The target was a GYF domain-containing protein from a Cloacimonadota bacterium: MSKWIYTKDGKNYGPMKVAKIAKAIFNSELELNDYILSAETQTWHKIKDIPEIMDIIHKPRRKHLFEDIDDSLLEEETED

The starting binder was a nanobody, numbered sequentially along its chain: QVQLVESGGGLVQVGGSLRLSCVVSGSISSNSVFGWYRQAPGKRREMVADINSRGSTDYAGSVKGRFTISRDNAKKTSYLQMNNVKPEDTGVYYCRLLSGGSYWGQGTQVTVSS

Predicted complex (target, then binder):
């Protein structure tokens, strides 16, 4: 249910679900020390301090799951 | 309009100390974050330290134990106390504010001389 916004090079990305944030981290577009904005509370949080994101990132990585990232976590969150 | 003004940069000898200040003009949200970043010649801008509105801090490993970030909410100011400075600390130091939006200062030069 949580949705997040990040800023890069003066542009906002989101609101998006945690799966898309995790994908941005995997693609090196975000780092764990970066701050992202909660769309629900309008508060800034450091990624490494967000349990539901860290839980996704620390899941045991399976080759097939990683290559076919869960679409249910990625759907419905295009804000651009 | 939110603006950040850094001060306190300059020349400092190896092993010395320097205190940077960042004063915010305009409104700051109750959940704001101050950050200090630096950029050395030929390197990427890197996080040095940050502090949230509750006073919780984080540091880059290269400065932990030597630098201390603080904030004074009444003065809308953040400080970076730099102790035991090393040549590797040379660079432009930027203040960042996360408050409604993301804002940067213009930077202040710190040069560590031997």
């Amino acid at each position: 249910m949580s949705k997040w916004i990040y800023t890069k090079d003066g542009k906002n990305y989101g609101p998006m679900k945690v799966a898309k944030i995790a994908k941005a981290i995997f693609n090196s577009e975000l780092e764990l020390n970066d701050y992202i904005l909660s769309a629900e509370t309008q508060t800034w949080h450091k990624i490494k301090d967000i349990p539901e994101i860290m839980d996704i990132i620390h899941k045991p990585r399976r080759k097939h799951l990683f290559e076919d990232i869960d679409d249910s976590l990625l759907e419905e969150e295009t804000e651009d | 309009q939110v603006q950040l003004v850094e001060s306190g940069g300059g020349l400092v000898q190896v092993g010395g100390s320097l205190r940077l200040s960042c004063v915010v003009s305009g409104s700051i949200s109750s959940n704001s974050v101050f950050g200090w970043y630096r950029q050395a010649p030929g390197k990427r801008r890197e996080m040095v330290a940050d502090i949230n509105s509750r006073g919780s801090t984080d540091y880059a490993g290269s400065v932990k134990g030597r630098f201390t970030i603080s904030r004074d909410n009444a003065k809308k100011t953040s400080y970076l106390q730099m102790n035991n400075v090393k040549p590797e600390d040379t660079g432009v130091y930027y203040c960042r504010l996360l408050s409604g939006g993301s804002y940067w200062g213009q930077g202040t030069q710190v040069t560590v001389s031997s």

Every structure and binding outcome here was computed, and nothing was measured.

## Variant 1: V33D+L98Y

The binder's Val33, in CDR1, rested on the target's Tyr35, and its Leu98, in CDR3, lay against target Tyr35 and Trp44. With V33D+L98Y, predicted affinity fell, and the starting design remained the parent sequence. No reliable pose emerged. Burying a charge against an aromatic ring may have been costly, though the two edits were not separated.

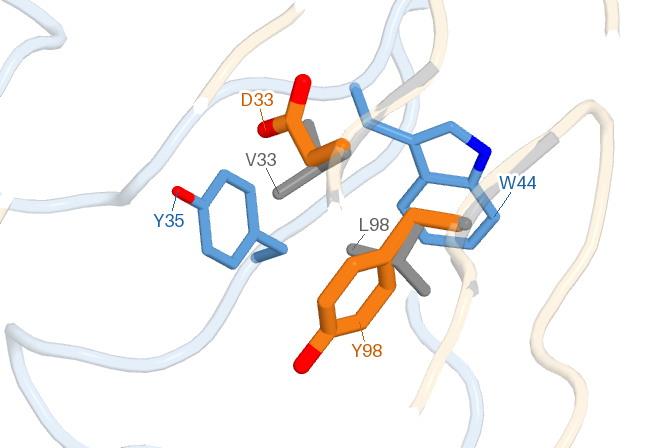
V33D+L98Y is overlaid on the parent's pose near target Tyr35 and Trp44, with old side chains gray, new ones orange and target residues blue. Only one of the repeated predictions is pictured each time, with dashes for its possible hydrogen bonds; the description keeps to bonds found in a majority of the models.

## Variant 2: N31H+L98Y

L98Y again replaced the leucine on target Tyr35 and Trp44, now alongside N31H, at a CDR1 asparagine that only grazed target Thr43. This variant was a far better predicted binder and became the parent sequence.

His31 settled against Thr43, while Tyr98 kept both aromatic contacts and added a hydrogen bond to the backbone of Tyr35. Elsewhere, binder Arg96 gained a salt bridge with target Asp34, and binder Ser102 met target Thr7. Tyrosine probably suited this site by supplying both a ring and a hydroxyl, although His31 may have shared the credit.

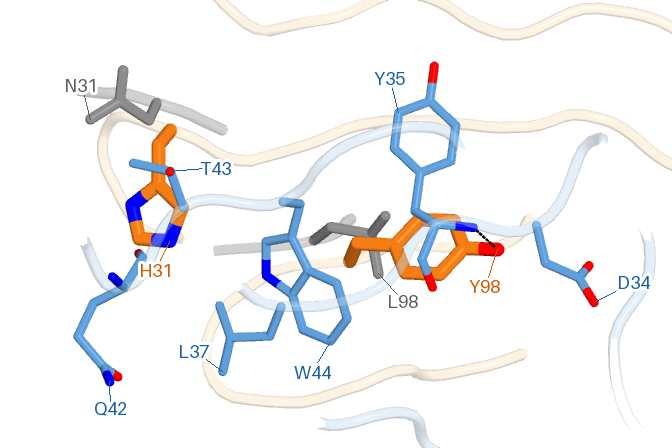
N31H+L98Y is shown with target Tyr35, Thr43, Trp44 and their neighbours.

## Variant 3: D50F+G101S

Binder Asp50, in CDR2, lay against target Tyr35, hydrogen-bonded to it and formed a salt bridge with target Lys46. Gly101, in CDR3, brushed target Trp44. Predicted affinity fell sharply with D50F+G101S, and the binder could not be placed with confidence. Phenylalanine could supply neither of the aspartate's polar interactions, a likely cause of the loss.

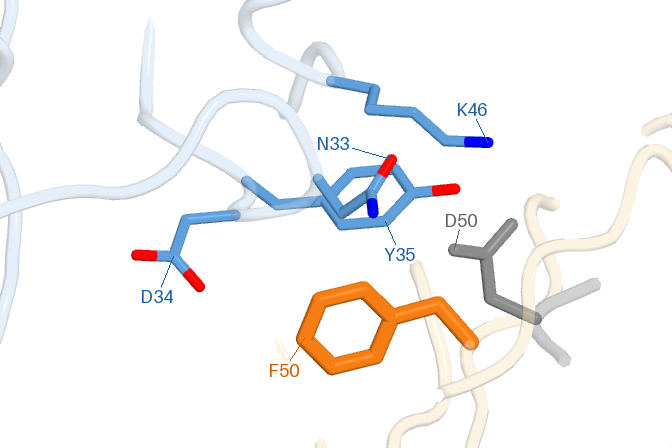
D50F is shown among target Asn33, Asp34, Tyr35 and Lys46.

## Variant 4: D50M+D58E

These edits changed two CDR2 aspartates: Asp50, the partner of target Tyr35 and Lys46, and Asp58, which formed salt bridges with target Lys46 and Lys48. The result was a much poorer predicted binder with no dependable pose. Since glutamate preserved the charge at position 58, the missing carboxylate at 50 was the stronger suspect.

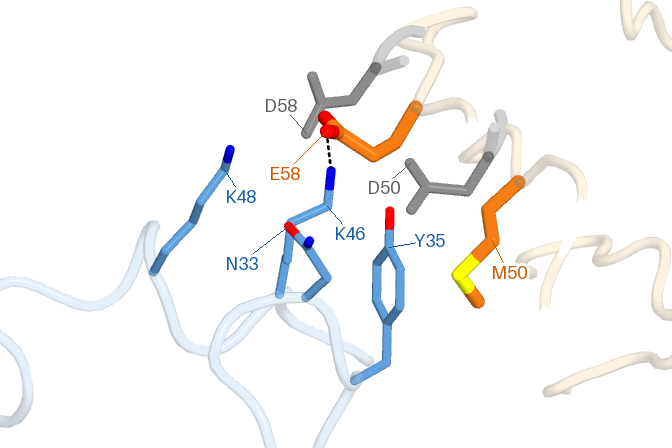
D50M+D58E appears beside target Asn33, Tyr35, Lys46 and Lys48.

## Variant 5: Y98N+G101M

Y98N removed the binder's ring from target Tyr35 and Trp44, and G101M added a side chain where glycine had skimmed Trp44. Predicted affinity fell steeply. The modelled complex was too uncertain to show contacts, but asparagine was probably too small and polar to cover the aromatic patch.

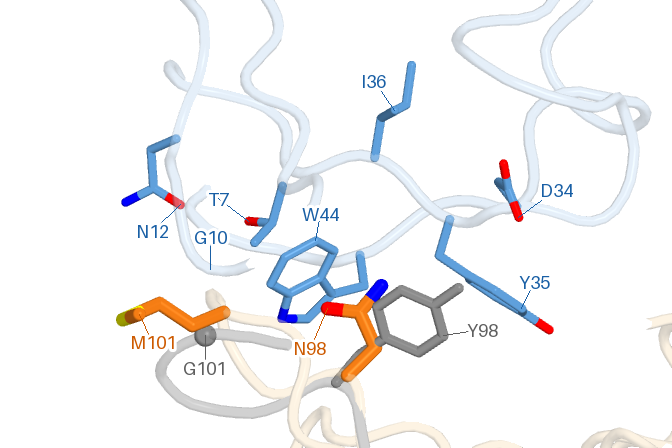
Y98N+G101M is laid onto the parent's pose near target Thr7, Gly10, Tyr35 and Trp44.

## Variant 6: R54S+G101M

Arg54, in CDR2, had no consistent contact with the target, and binder Gly101 had only a glancing one with target Trp44. With R54S+G101M, predicted affinity rose, and both edits entered the parent sequence.

Ser54 found no steady partner either, whereas Met101 lay against target Gly10. Target Thr7 gained a contact with binder Tyr98 and a backbone hydrogen bond with binder Ser102, while the backbone hydrogen bond between binder Ser99 and target Trp44 disappeared. Methionine plausibly helped by covering the exposed backbone of a glycine-containing loop, though R54S could also have contributed.

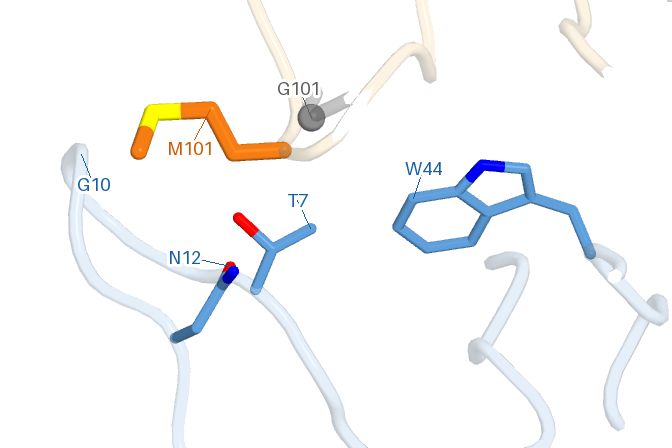
G101M is shown with target Thr7, Gly10, Asn12 and Trp44.

## Variant 7: G100D+S102R

In CDR3, Gly100 made a backbone hydrogen bond to target Asn12, and Ser102 made one to target Thr7 while nestling against it. G100D+S102R gave a far poorer predicted binder.

Both bonds vanished. Asp100 merely grazed target Trp44, and Arg102 made faint contact with target Thr7, Lys8 and Asp34. Binder Tyr98 also left Thr7, although binder Ser99 regained its bond to Trp44. The larger, charged side chains may have kept the loop from lying close to the target.

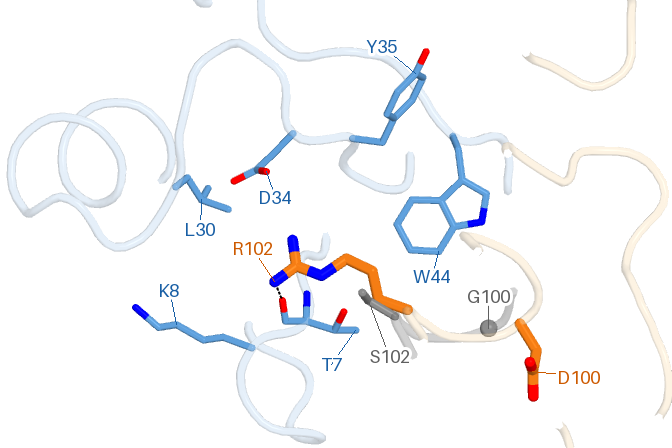
G100D+S102R appears near target Thr7, Lys8, Asp34 and Trp44.

## Variant 8: H31N+M101E

H31N restored asparagine where binder His31 leaned on target Thr43, and M101E put a charge where binder Met101 covered target Gly10. Predicted affinity fell by a wide margin.

Asn31 hydrogen-bonded to the backbone of target Gln42, Glu101 scarcely reached target Asn12 and Trp44, and binder Tyr98 lost touch with target Thr7. The new hydrogen bond apparently did not repay the lost packing.

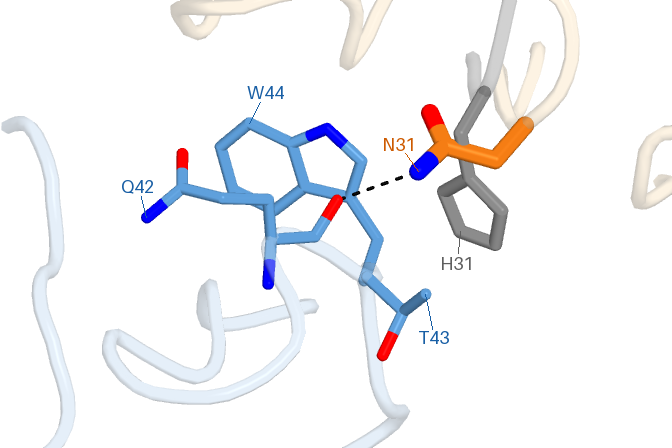
H31N is shown beside target Gln42, Thr43 and Trp44.

## Variant 9: H31M+Y98M

Methionine replaced both binder His31, on target Thr43, and binder Tyr98, which touched target Thr7, Tyr35 and Trp44 and bonded to the Tyr35 backbone. The variant was a much poorer predicted binder, and its placement was uncertain. Flexible hydrophobic chains seemed to be inadequate substitutes for flat rings bearing polar groups, at one position or both.

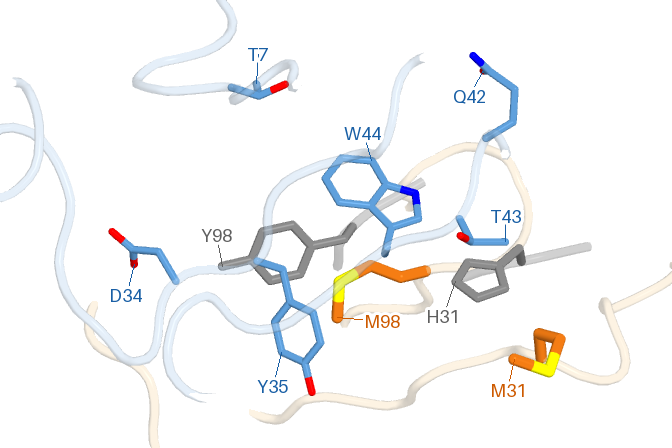
H31M+Y98M is drawn with target Thr7, Tyr35, Thr43 and Trp44.

## Variant 10: D58H+G100S

Binder Asp58 paired with target Lys46 and Lys48, and binder Gly100 had its backbone hydrogen bond to target Asn12. D58H+G100S produced a better predicted binder, which became the parent sequence.

His58 lay against Lys46 without the salt bridges, and Ser100 only brushed target Asn12 and Trp44. The new contacts arose elsewhere: the binder's framework Tyr37 hydrogen-bonded to target Asp34, its Ser99 recovered the backbone bond to Trp44, and its Met101 took over from Tyr98 against target Thr7. A small resettling of the interface may have outweighed the lost interactions, but neither edit could be credited alone.

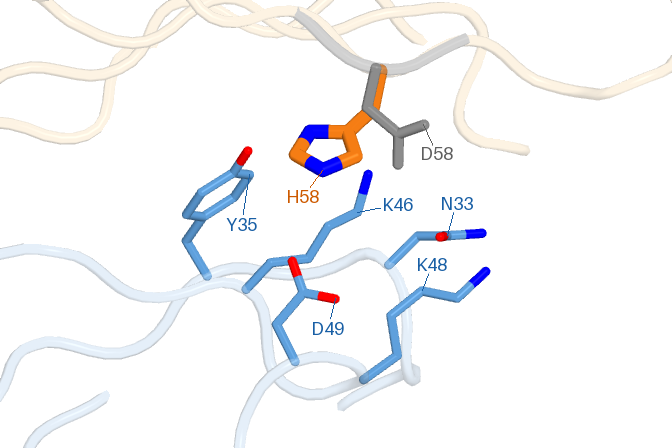
D58H is shown near target Lys46, Lys48 and Asp49.

## Variant 11: H58D+Y98V

H58D returned aspartate to the binder position resting on target Lys46, while Y98V shortened the residue spanning target Tyr35 and Trp44. Predicted affinity fell heavily, leaving no trustworthy pose. Asp58 had served in earlier parent sequences, so the likelier cause was valine, which lacked tyrosine's reach and hydroxyl.

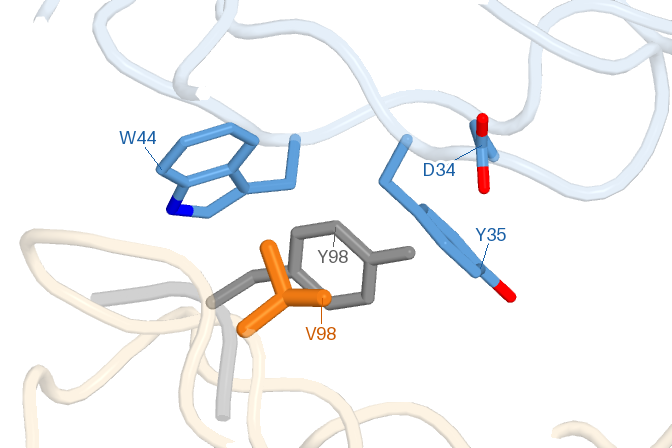
Y98V appears with target Asp34, Tyr35 and Trp44.

## Variant 12: V33I+Y98L

Binder Val33 and Tyr98 both touched target Tyr35, with Tyr98 also bonding to its backbone and contacting target Trp44. V33I+Y98L was a far poorer predicted binder and had no well-defined pose. Returning to leucine gave up the ring and its hydrogen bond, which probably mattered, and the larger isoleucine may also have crowded Tyr35.

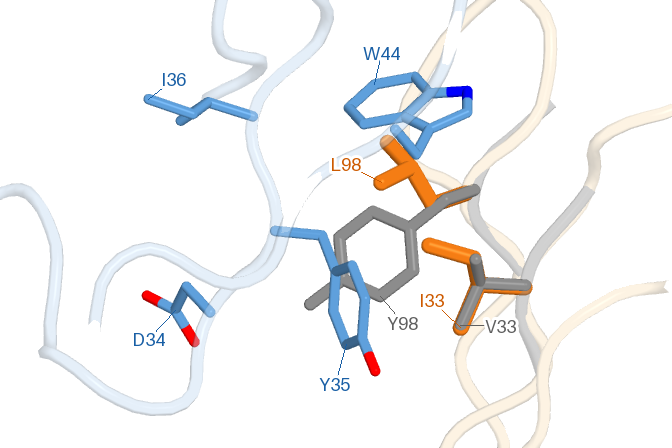
V33I+Y98L is superimposed on the parent's pose beside target Tyr35, Ile36 and Trp44.

## Variant 13: H31Y+S100G

H31Y enlarged the binder's ring on target Thr43, and S100G removed a serine in light contact with target Asn12 and Trp44. A large fall in predicted affinity followed.

Tyr31 still met Thr43, and Gly100 regained its backbone bond to Asn12. Binder Val33 and Tyr98 reached target Trp44 and Thr7, respectively, and binder His58 hydrogen-bonded to target Asp49. However, the contacts that binder Tyr37, Ser99 and Met101 had gained in variant 10 all disappeared. This suggested that Ser100 supported that arrangement, though the contacts alone did not explain so large a fall.

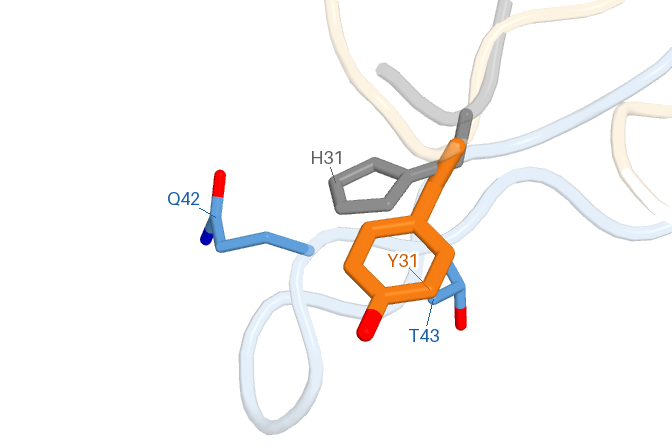
H31Y is shown next to target Gln42 and Thr43.

## Variant 14: V33E+Y98V

Glutamate replaced binder Val33, which sat on target Tyr35, and valine replaced binder Tyr98, which covered that residue and target Trp44. Predicted affinity fell far below that of the parent sequence, and no convincing pose was found. As in variant 1, an acid beside the aromatic patch may have been unfavorable, here compounded by losing the tyrosine.

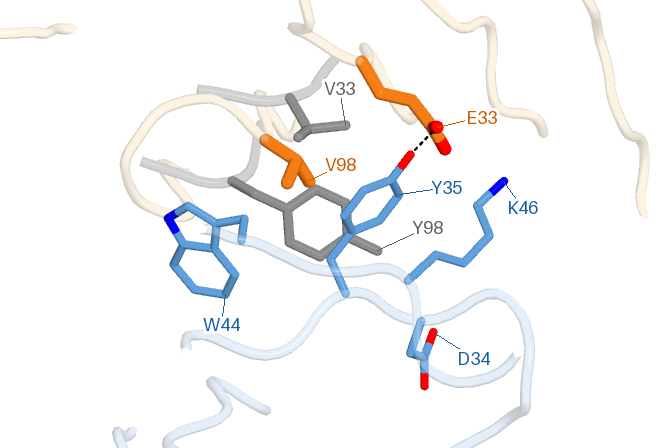
V33E+Y98V is drawn among target Asp34, Tyr35, Trp44 and Lys46.

## Variant 15: D50E+S99Y

Binder Asp50 engaged target Tyr35 and Lys46, and binder Ser99 made a backbone hydrogen bond to target Trp44. D50E+S99Y made a much poorer predicted binder whose position could not be resolved. Glutamate kept the charge, so its extra length may have spoiled the geometry, or the bulky tyrosine may have displaced CDR3.

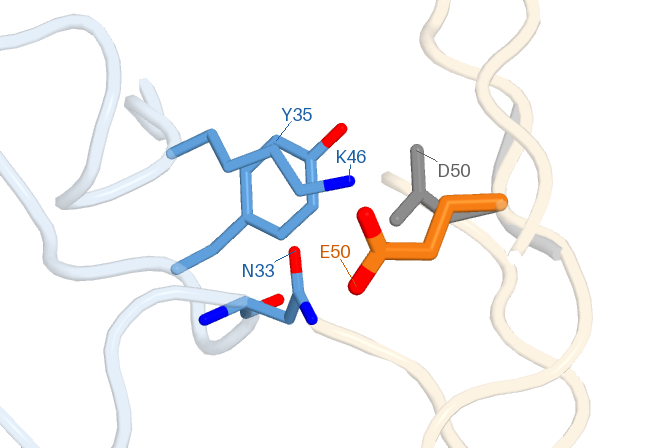
D50E is overlaid on the parent's pose with target Asn33, Tyr35 and Lys46.

## Variant 16: Y98L+S99D

These edits altered CDR3 neighbours: Tyr98, on target Tyr35 and Trp44, and Ser99, with its backbone bond to Trp44. Predicted affinity fell greatly, and the pose was unreliable. This fitted a preference for tyrosine over leucine at 98, although the added charge at 99 could have had its own cost.

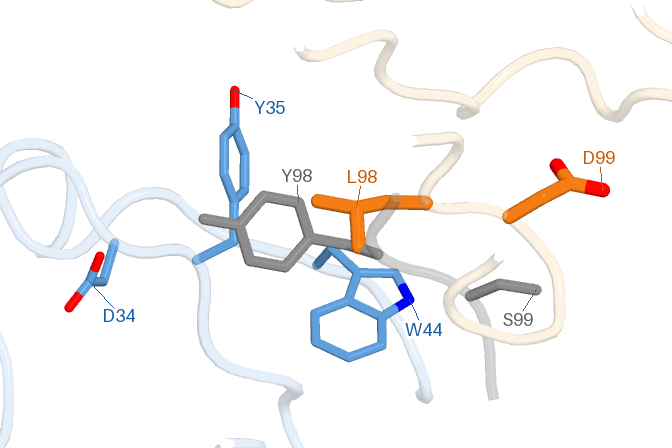
Y98L+S99D appears beside target Asp34, Tyr35 and Trp44.

## Variant 17: R96A+S102L

Binder Arg96 formed a salt bridge with target Asp34, and binder Ser102 held target Thr7 through packing and a backbone hydrogen bond. With R96A+S102L, the nanobody was a far poorer predicted binder.

Leu102 retained both interactions with Thr7, but Ala96 had no lasting contact. Binder Tyr37 also lost its bond to Asp34, and binder Met101 left Thr7. Stripping the target's carboxylate of these partners was the most plausible cause.

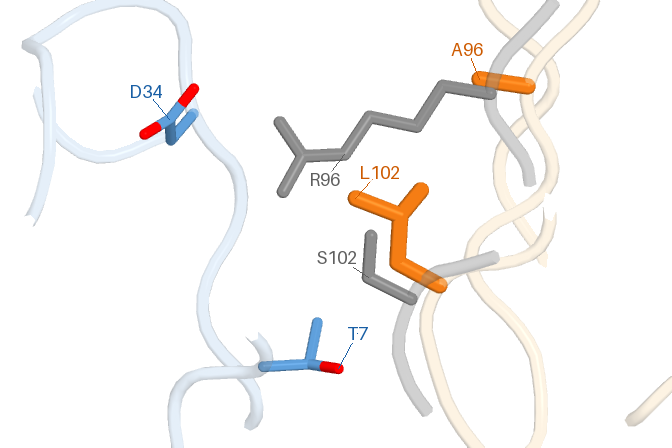
R96A+S102L is shown with target Thr7 and Asp34.

## Variant 18: H58F+Y98W

One ring was exchanged for another at binder His58, on target Lys46, and at binder Tyr98, on target Tyr35 and Trp44. Predicted affinity fell sharply.

Phe58 and Trp98 kept those packing partners, but the hydrogen bond to the Tyr35 backbone was gone, the pose shifted, and binder Met101 lost target Thr7 and Asn12. Aromatic character alone seemed insufficient, perhaps because tryptophan was too bulky and lacked the hydroxyl.

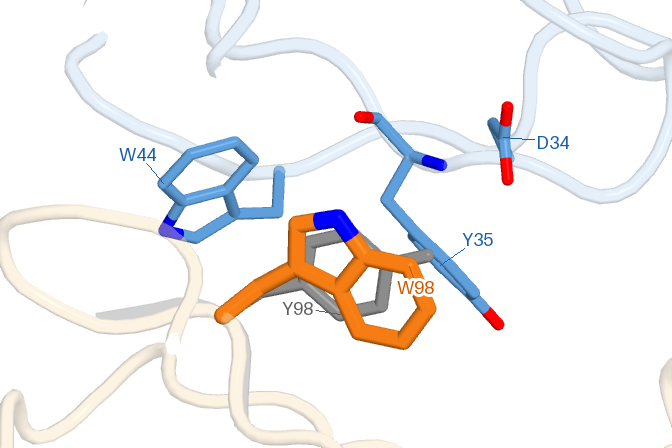
Y98W is drawn against target Asp34, Tyr35 and Trp44.

## What the predictions favored

Variant 10 was the best design and a far better predicted binder than the start. It carried N31H+R54S+D58H+L98Y+G100S+G101M: QVQLVESGGGLVQVGGSLRLSCVVSGSISSHSVFGWYRQAPGKRREMVADINSSGSTHYAGSVKGRFTISRDNAKKTSYLQMNNVKPEDTGVYYCRLYSSMSYWGQGTQVTVSS

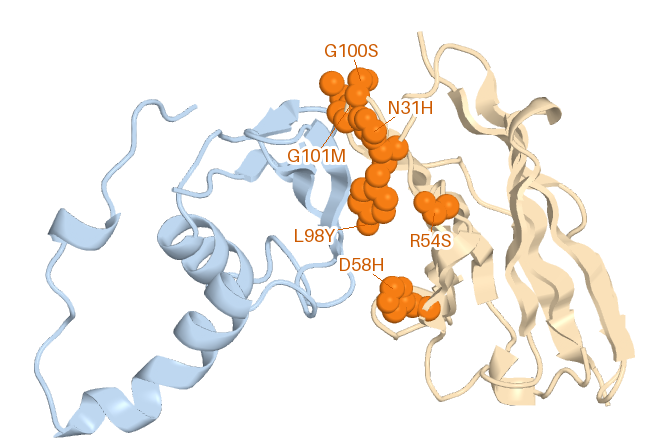
The final complex is shown with the target pale blue, the binder pale orange and side chains that differ from the start as orange spheres.

Because edits came in pairs, the preferences at single positions remained inferences. At the centre, the predictions favored covering target Tyr35 and Trp44 with a tyrosine at binder position 98, supported by a small hydrophobic valine at 33. Around it they favored matched polar groups: a short acid at 50 for target Tyr35 and Lys46, and binder Arg96 and Tyr37 for target Asp34. The unedited framework also supplied Arg44, paired with target Glu31, and Met47, against target Asn33.

At the edges, the favored binder had histidines at 31 and 58 against target Thr43 and Lys46, a methionine at 101 across target Thr7, Gly10 and Asn12, and small serines at 99, 100 and 102. The predictions argued against replacing binder Tyr98, Asp50 or Arg96, and against adding charge at position 33 or along positions 99 to 102.